Scientist: The target is the type IV secretion protein Rhs from Pantoea.

Target sequence: MNLDQEFLLNMDKFHPRPTIINEWEPIADVLSESFNWKGSKIDWKCLELHIEKPIDFKSTQIEKEVEEFIKESGLYKFINEGEIIYYVNDSSLDFAVSLGSKIFLSFVIYVIDNIPQHHYFFDEGANWCFAITAEGFLDFGVKS

Starting minibinder sequence: RSFKYLDESNPDVREFLALLDEFEFGDANQSDPEMSKLARRAHFKAMRVAKRIGEQSPAFYEEAIAFIREVDAREN

A model of the two together, with the target as the first chain:
């Protein structure tokens, strides 16, 4: 079973189930156009609001660390009931995903634990982005 | 940069190399918004092509990831 098939099987564990978006390129294009980049990572230097924190992927407290970051960075203000959050990673899945706030934290922990790539979460217009880099950083940035 | 086990008779390998050239060109010229977009799209596509090649050659996929991560040098 390849990574895509394993991912899709595990999505059944979330309630509500994340929505799979097979045409990922337009979704990734919104993210790409909204921010400046250096290599395969967002260049956060131009943003007025940007918070970064290292994270240890081997920590037994990863969920607590991510939850604390969501609160401390101000990301929680953008994760509201009824909002749609888009997800892409930089290398491994042949689709994009959309999800709601109820499963956001558990979905984040899933991708940290199972996909060692760069992860990007953003709103429909990519006005904000929450990123998890393979090197072990949490980043949250808001445009203007 | 070079990949040790390239088979350029494989059209997927040729596609990957072309996309990688686009990525590096766009990244080097990223002050132009169109070049930044080119680099981003090329990167995402290159990695999906590398994944497809990696179904028959897992070592190649790992080299592709490692190359991109080397480009991702953090500036601080």
């Amino acid at each position: 079973m390849n990574l895509d098939q394993e991912f899709l099987l595990n999505m059944d564990k979330f309630h509500p189930r994340p929505t799979i978006i097979n045409e990922w390129e337009p979704i990734a294009d919104v993210l790409s156009e909204s921010f400046n980049w250096k290599g395969s990572k967002i260049d956060w230097k131009c943003l007025e609001l940007h918070i970064e924190k290292p994270i240890d992927f081997k920590s037994t407290q990863i969920e607590k660390e991510v939850e604390e970051f969501i609160k401390e960075s101000g990301l929680y203000k953008f994760i509201n009931e009824g909002e749609i959050i888009y997800y892409v990673n930089d290398s491994s899945l042949d689709f994009a995903v959309s999800l709601g706030s109820k499963i956001f934290l558990s979905f984040v922990i899933y991708v940290i634990d199972n996909i060692p790539q760069h992860h990007y979460f953003f709103d429909e217009g990519a006005n904000w982005c929450f990123a998890i880099t393979a090197e072990g950083f949490l980043d949250f940035g808001v445009k203007s | 940069r070079s990949f040790k086990y390239l088979d350029e008779s494989n059209p997927d390998v040729r596609e990957f190399l072309a996309l990688l050239d686009e990525f590096e060109f766009g990244d080097a010229n990223q002050s132009d918004p169109e070049m930044s977009k080119l680099a981003r799209r090329a990167h995402f596509k290159a990695m999906r092509v590398a994944k497809r090649i990696g179904e028959q050659s897992p070592a190649f996929y790992e080299e592709a990831i490692a190359f991109i991560r080397e480009v991702d040098a953090r500036e601080n």

Colleague: All structures and outcomes here are computed, and none has been measured experimentally.

Scientist: What does R48Y+Y61R do in the binder's second and third helices?

Colleague: Predicted affinity falls. Binder Arg48 originally lies against target Trp24 and Ser91 and hydrogen-bonds to the backbone of Asn89, Asp90 and Leu93, while binder Tyr61 only grazes the target. The variant cannot be placed reliably. Losing arginine's bonds is a plausible cause, but the two edits aren't separated.

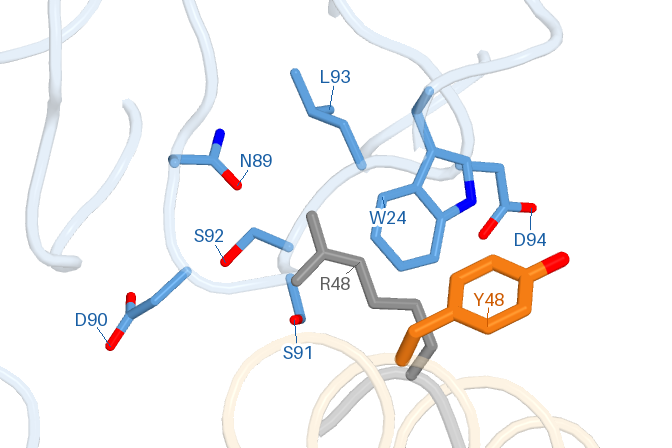
R48Y near target Trp24 and Asn89 through Asp94, with the old side chain gray, the new one orange and target residues blue. Each close-up shows one of several predicted models, with close polar atoms joined by dashes; the description keeps to bonds found in a majority of the models.

Scientist: What about K45N, in the second helix?

Colleague: It scores below the start. Binder Lys45 forms a salt bridge with target Glu25, and with asparagine the binding arrangement is uncertain. A short, neutral side chain probably suits this acidic surface less well.

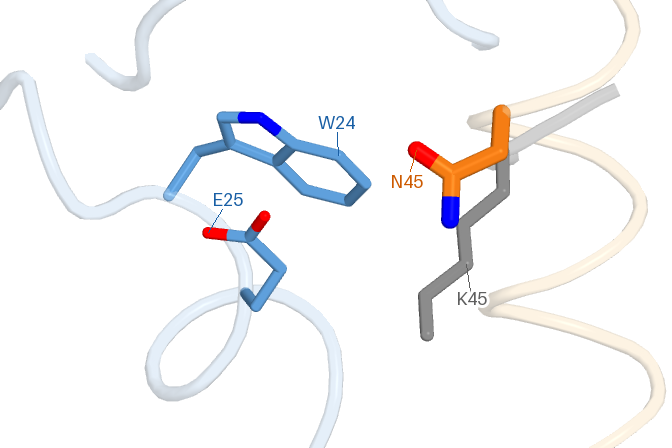
K45N beside target Trp24 and Glu25.

Scientist: And K45E+R74K?

Colleague: The pair is computed to be unfavorable, and yields no dependable complex. Binder Arg74, in the third helix, has no stable target contact to lose. Glutamate at binder position 45 could repel target Glu25, though either edit may contribute.

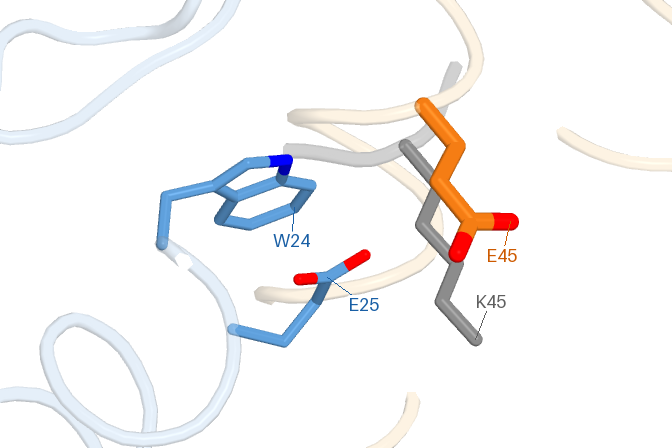
K45E beside target Trp24 and Glu25.

Scientist: How does H43N+I68L fare, across the second and third helices?

Colleague: It is predicted to be neutral, so the start is kept. Binder His43 rests against target Ser40 and Asp90, whereas asparagine only brushes Ser40. Binder Leu68 meets that serine more fully than isoleucine does, so the effects may cancel.

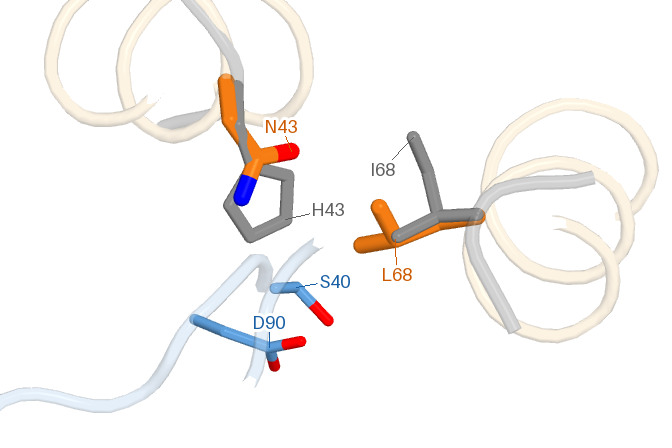
H43N+I68L with target Ser40 and Asp90.

Scientist: What happens with R48K?

Colleague: The modelled interaction gets weaker, with no reliable placement of the binder. Lysine keeps the charge but lacks arginine's flat guanidinium group, which can donate hydrogen bonds in several directions. That suggests the target backbone around Asp90 needs more than a nearby positive charge.

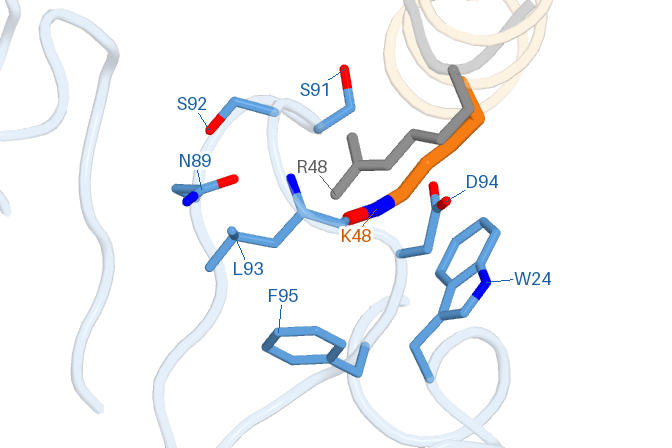
R48K near target Trp24, Asn89, Ser91 and Leu93.

Scientist: What comes of S36Q+I65P?

Colleague: Together they are predicted to be deleterious, and the pose is uncertain. Binder Ser36 originally just reaches target Trp37, and binder Ile65 skims target Gln117. Proline could disrupt the binder's third helix, but glutamine in the second cannot be ruled out.

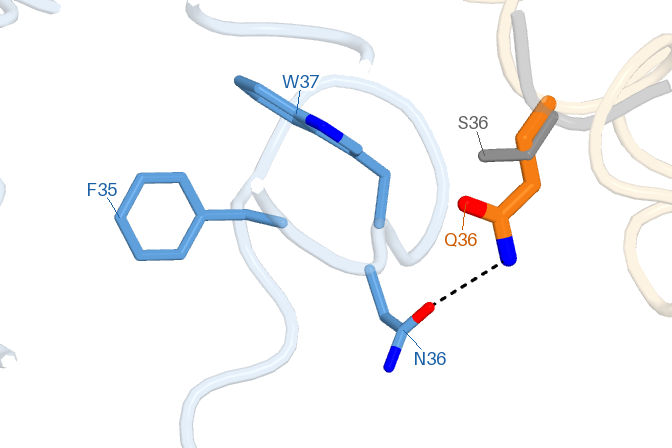
S36Q near target Phe35, Asn36 and Trp37.

Scientist: What does F23W do in the first helix?

Colleague: It scores about level with the start and isn't kept. Either ring sits against target Gly39. The salt bridge from binder Lys45 to target Glu25 disappears while other contacts form, so that particular bridge seems dispensable.

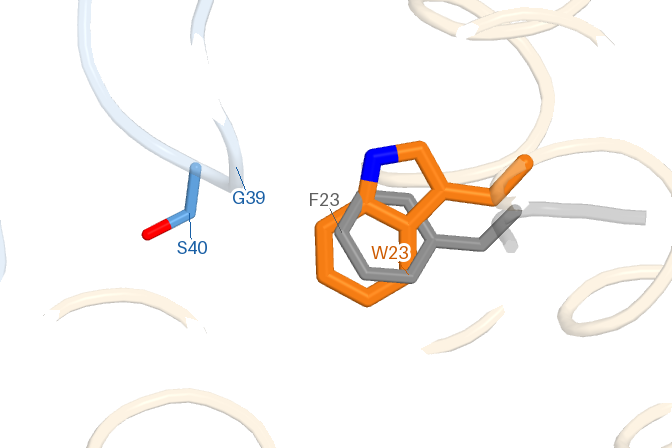
F23W beside target Gly39 and Ser40.

Scientist: And I65V, in the third helix?

Colleague: Predicted affinity is essentially unchanged, and the start remains the best design so far. Valine, like isoleucine, only grazes target Gln117, so the missing carbon appears to matter little. Target Glu33 swaps its salt bridge from binder Lys37 to Arg41.

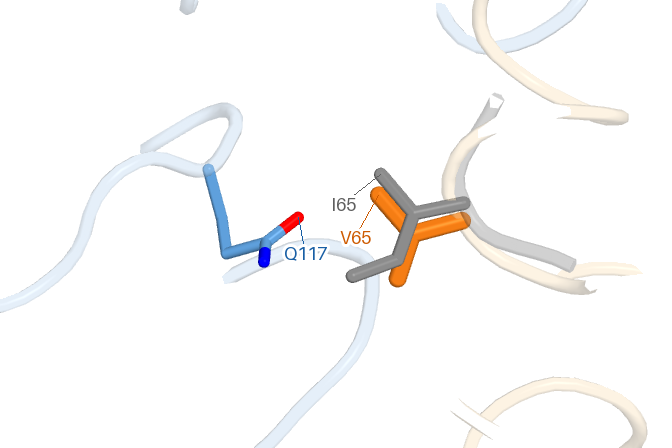
I65V beside target Gln117.

Scientist: How about M47H, in the second helix?

Colleague: That edit is computed to be unfavorable. Binder Met47 lies against target Ser91, while the histidine variant has no trustworthy pose. A flexible, nonpolar chain may fit there better than a rigid, polar ring.

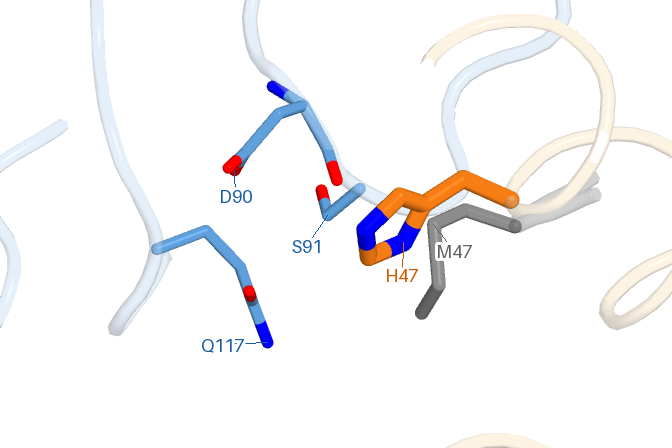
M47H near target Asp90, Ser91 and Gln117.

Scientist: What does F23N do?

Colleague: Predicted affinity rises sharply, making this the best design so far. Binder Asn23 gives up phenylalanine's contact with target Gly39, and the binder shifts. Its Gln30 replaces its Asp27 in bonding to the Gly39 backbone, its Ser36 bonds to the backbone of target Trp37, and its Pro33 meets target Asn36. Removing the bulky ring may let the binder settle better along this loop.

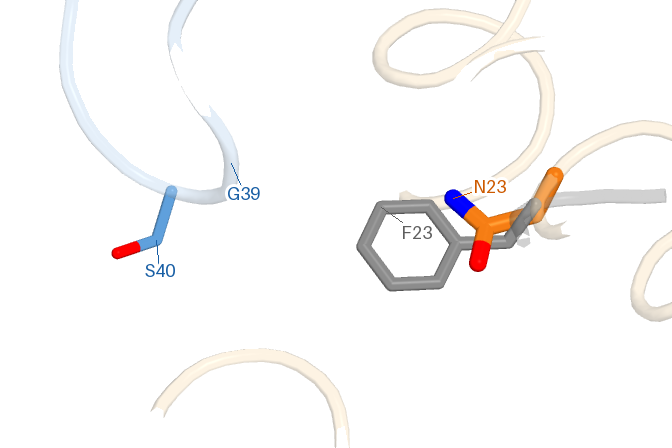
F23N beside target Gly39 and Ser40.

Scientist: With F23N carried forward, what about R48I?

Colleague: It scores far below the best design so far, and no convincing complex emerges. Isoleucine's side chain cannot replace arginine's hydrogen bonds to the backbone of target Asn89, Asp90 and Leu93. Taken with the lysine result, this points to a need for arginine's reach and bonding geometry.

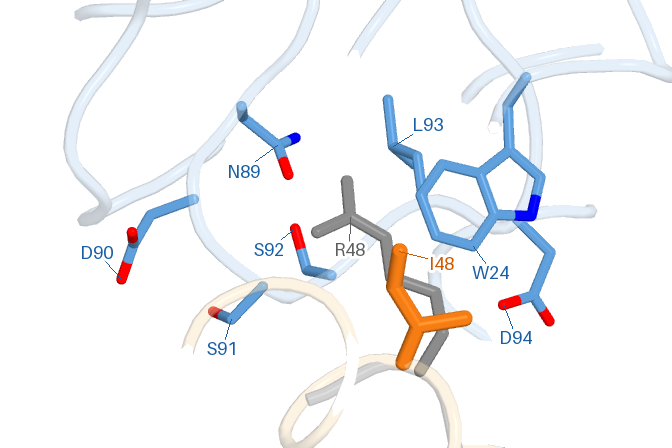
R48I laid onto the earlier design's pose, near target Trp24 and Asn89 through Asp94.

Scientist: And Q30I, in the loop after the first helix?

Colleague: The modelled interaction weakens. Binder Ile30 leans on target Lys38, but glutamine's hydrogen bond to the backbone of target Gly39 is gone. Nonpolar contact apparently makes a poor substitute here.

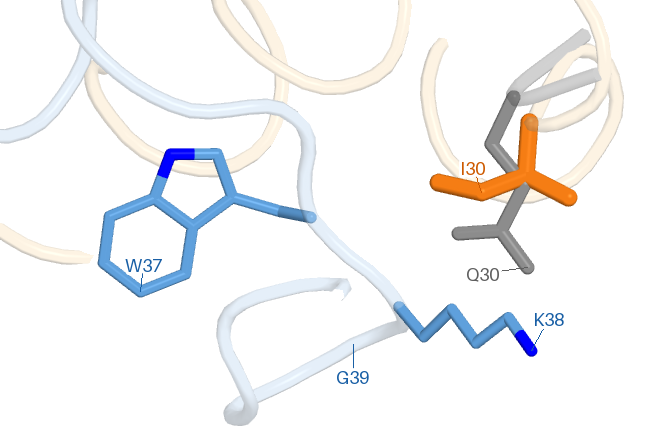
Q30I near target Trp37, Lys38 and Gly39.

Scientist: How does R40A fare in the second helix?

Colleague: It is predicted to be beneficial and is kept. Binder Arg40 touches target Ser32, Trp37 and Ser40, bonds to the Gly39 backbone and pairs with Asp90. Alanine retains only the Trp37 contact. However, binder His43 now reaches target Ser40 and the Asp90 backbone, and binder Phe44 meets Trp37. The small residue may give its neighbours room to fit.

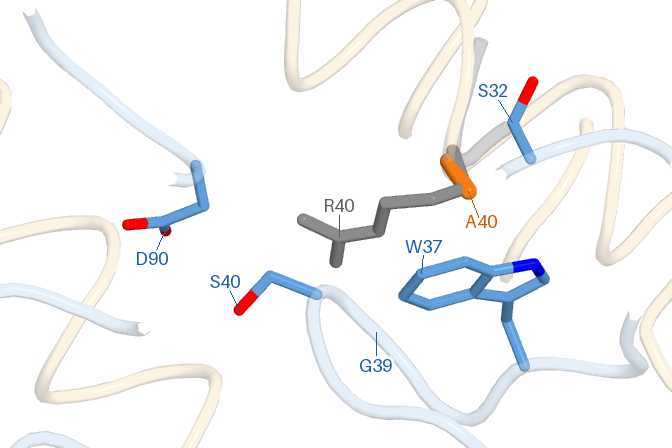
R40A among target Ser32, Trp37, Gly39, Ser40 and Asp90.

Scientist: What about E75A, at the end of the third helix?

Colleague: It scores above the best design so far and is carried forward. Binder Glu75 hardly reaches target Lys38 and Gly39, whereas alanine nestles against Lys38, and binder Asn76 gains a hydrogen bond to that lysine's backbone. A small, helix-friendly residue probably allows a closer approach.

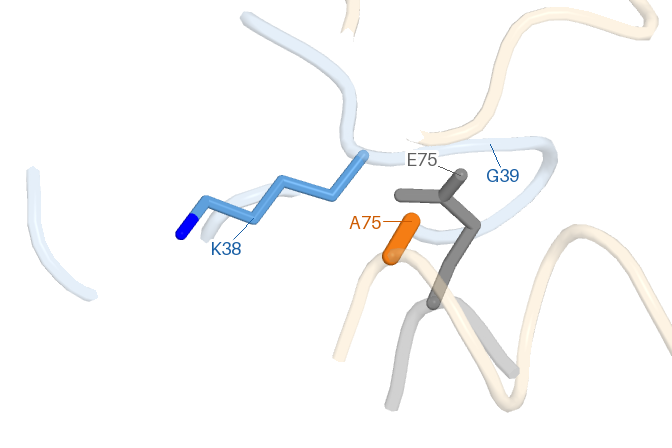
E75A beside target Lys38 and Gly39.

Scientist: What happens with D27V+K45R?

Colleague: The modelled interaction gets stronger, and both edits stay. In the preceding design, binder Lys45 only brushes target Trp24 and Glu25. Arginine lies against both and forms a salt bridge with target Asp29. In the binder's first helix, Val27 grazes target Gly39, where aspartate has no lasting contact. Arginine looks the likelier contributor, but its effect isn't isolated.

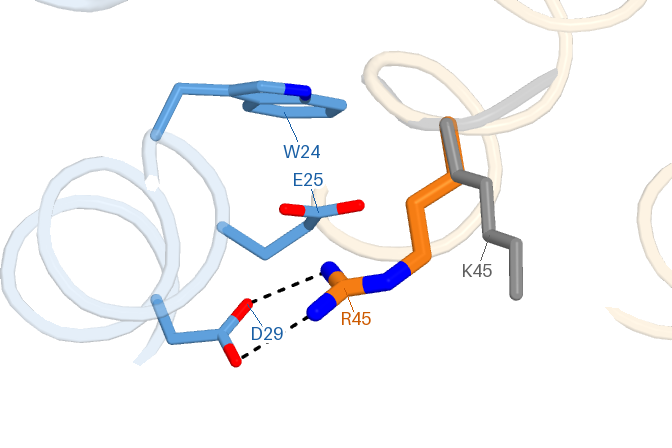
K45R with target Trp24, Glu25 and Asp29.

Scientist: And R45N on that design?

Colleague: Predicted affinity falls steeply. Binder Asn45 scarcely reaches target Trp24 and Glu25 and loses the bridge to Asp29, while binder Phe44 also loses contact with Trp24. As with K45N, the inference is that this patch favors a long, positive side chain.

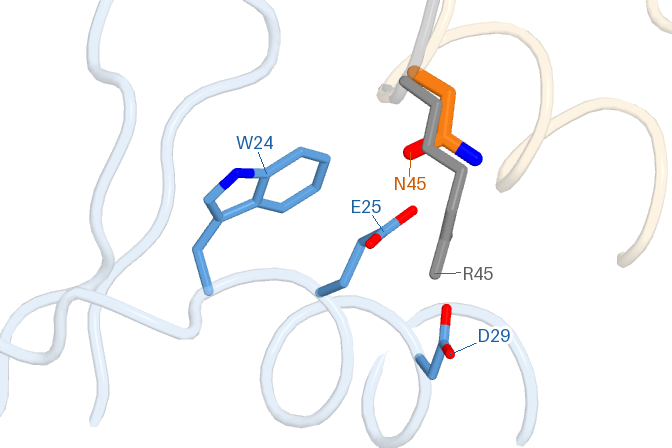
R45N with target Trp24, Glu25 and Asp29.

Scientist: What does A75E+N76E do at the binder's C-terminus?

Colleague: The pair is predicted to be deleterious. Binder Glu75 still rests on target Lys38, and binder Glu76 forms a salt bridge with target Lys41, which asparagine only skims. Those contacts don't explain the decline, although it agrees with the earlier preference for alanine at position 75.

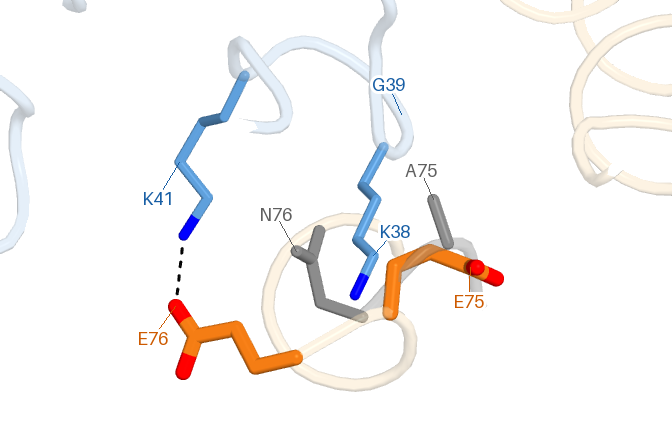
A75E+N76E near target Lys38, Gly39 and Lys41.

Scientist: How about H43K?

Colleague: It scores below the best design so far. Binder Lys43 keeps histidine's contact with target Ser40 and Asp90, exchanging a hydrogen bond to Asp90 for a salt bridge, while binder Ala75 loses touch with target Lys38. The new charge pair may not repay the cost of stripping water from lysine.

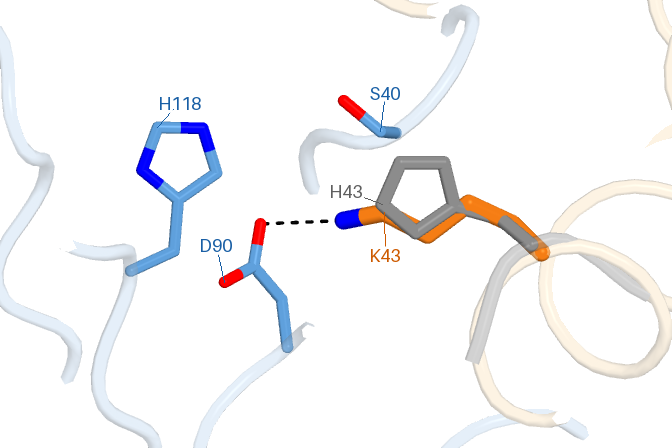
H43K near target Ser40, Asp90 and His118.

Scientist: Which design comes out best overall?

Colleague: The one carrying F23N+D27V+R40A+K45R+E75A. It scores far above the start, and its interface is predicted with confidence.

Its sequence: RSFKYLDESNPDVREFLALLDENEFGVANQSDPEMSKLAARAHFRAMRVAKRIGEQSPAFYEEAIAFIREVDARAN

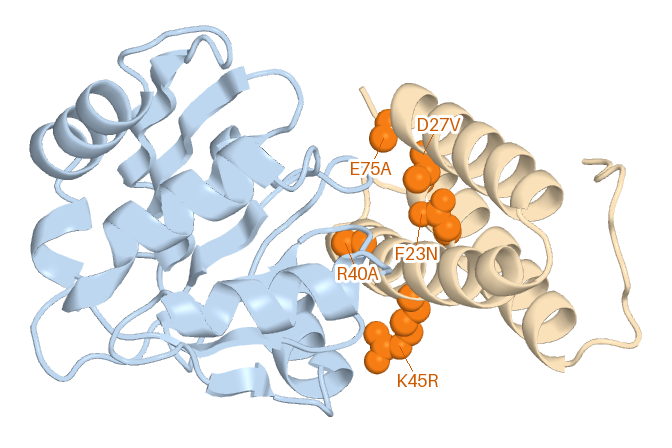
The whole final complex, with the target pale blue, the binder pale orange and side chains that differ from the start as orange spheres.

Scientist: So what does this target want from a binder?

Colleague: The predictions favor an interface built on the binder's second helix. Its Arg48 bonds to the backbone of target Asn89, Asp90, Ser92 and Leu93, and its aromatic Phe44 sits among target Trp24, Leu31, Trp37 and Tyr120. Long, positive side chains meet the acidic surface, with binder Arg41 and Arg45 pairing with target Asp29, and binder Lys51 with target Asp4. Binder His43 suits target Asp90, and flexible Met47 covers target Ser91. Binder Ser36, Lys37 and Asp72 add hydrogen bonds to the target backbone. Support for binder positions 37, 41, 44, 51 and 72 comes from contacts alone.

Facing the target loop from Trp37 to Ser40, the predictions favor modest size, with alanine at binder positions 40 and 75 and asparagine over an aromatic ring at 23. They also prefer glutamine to isoleucine at 30. They argue against replacing binder Arg48, putting a short or acidic residue at 45, or assuming that an extra salt bridge improves a design.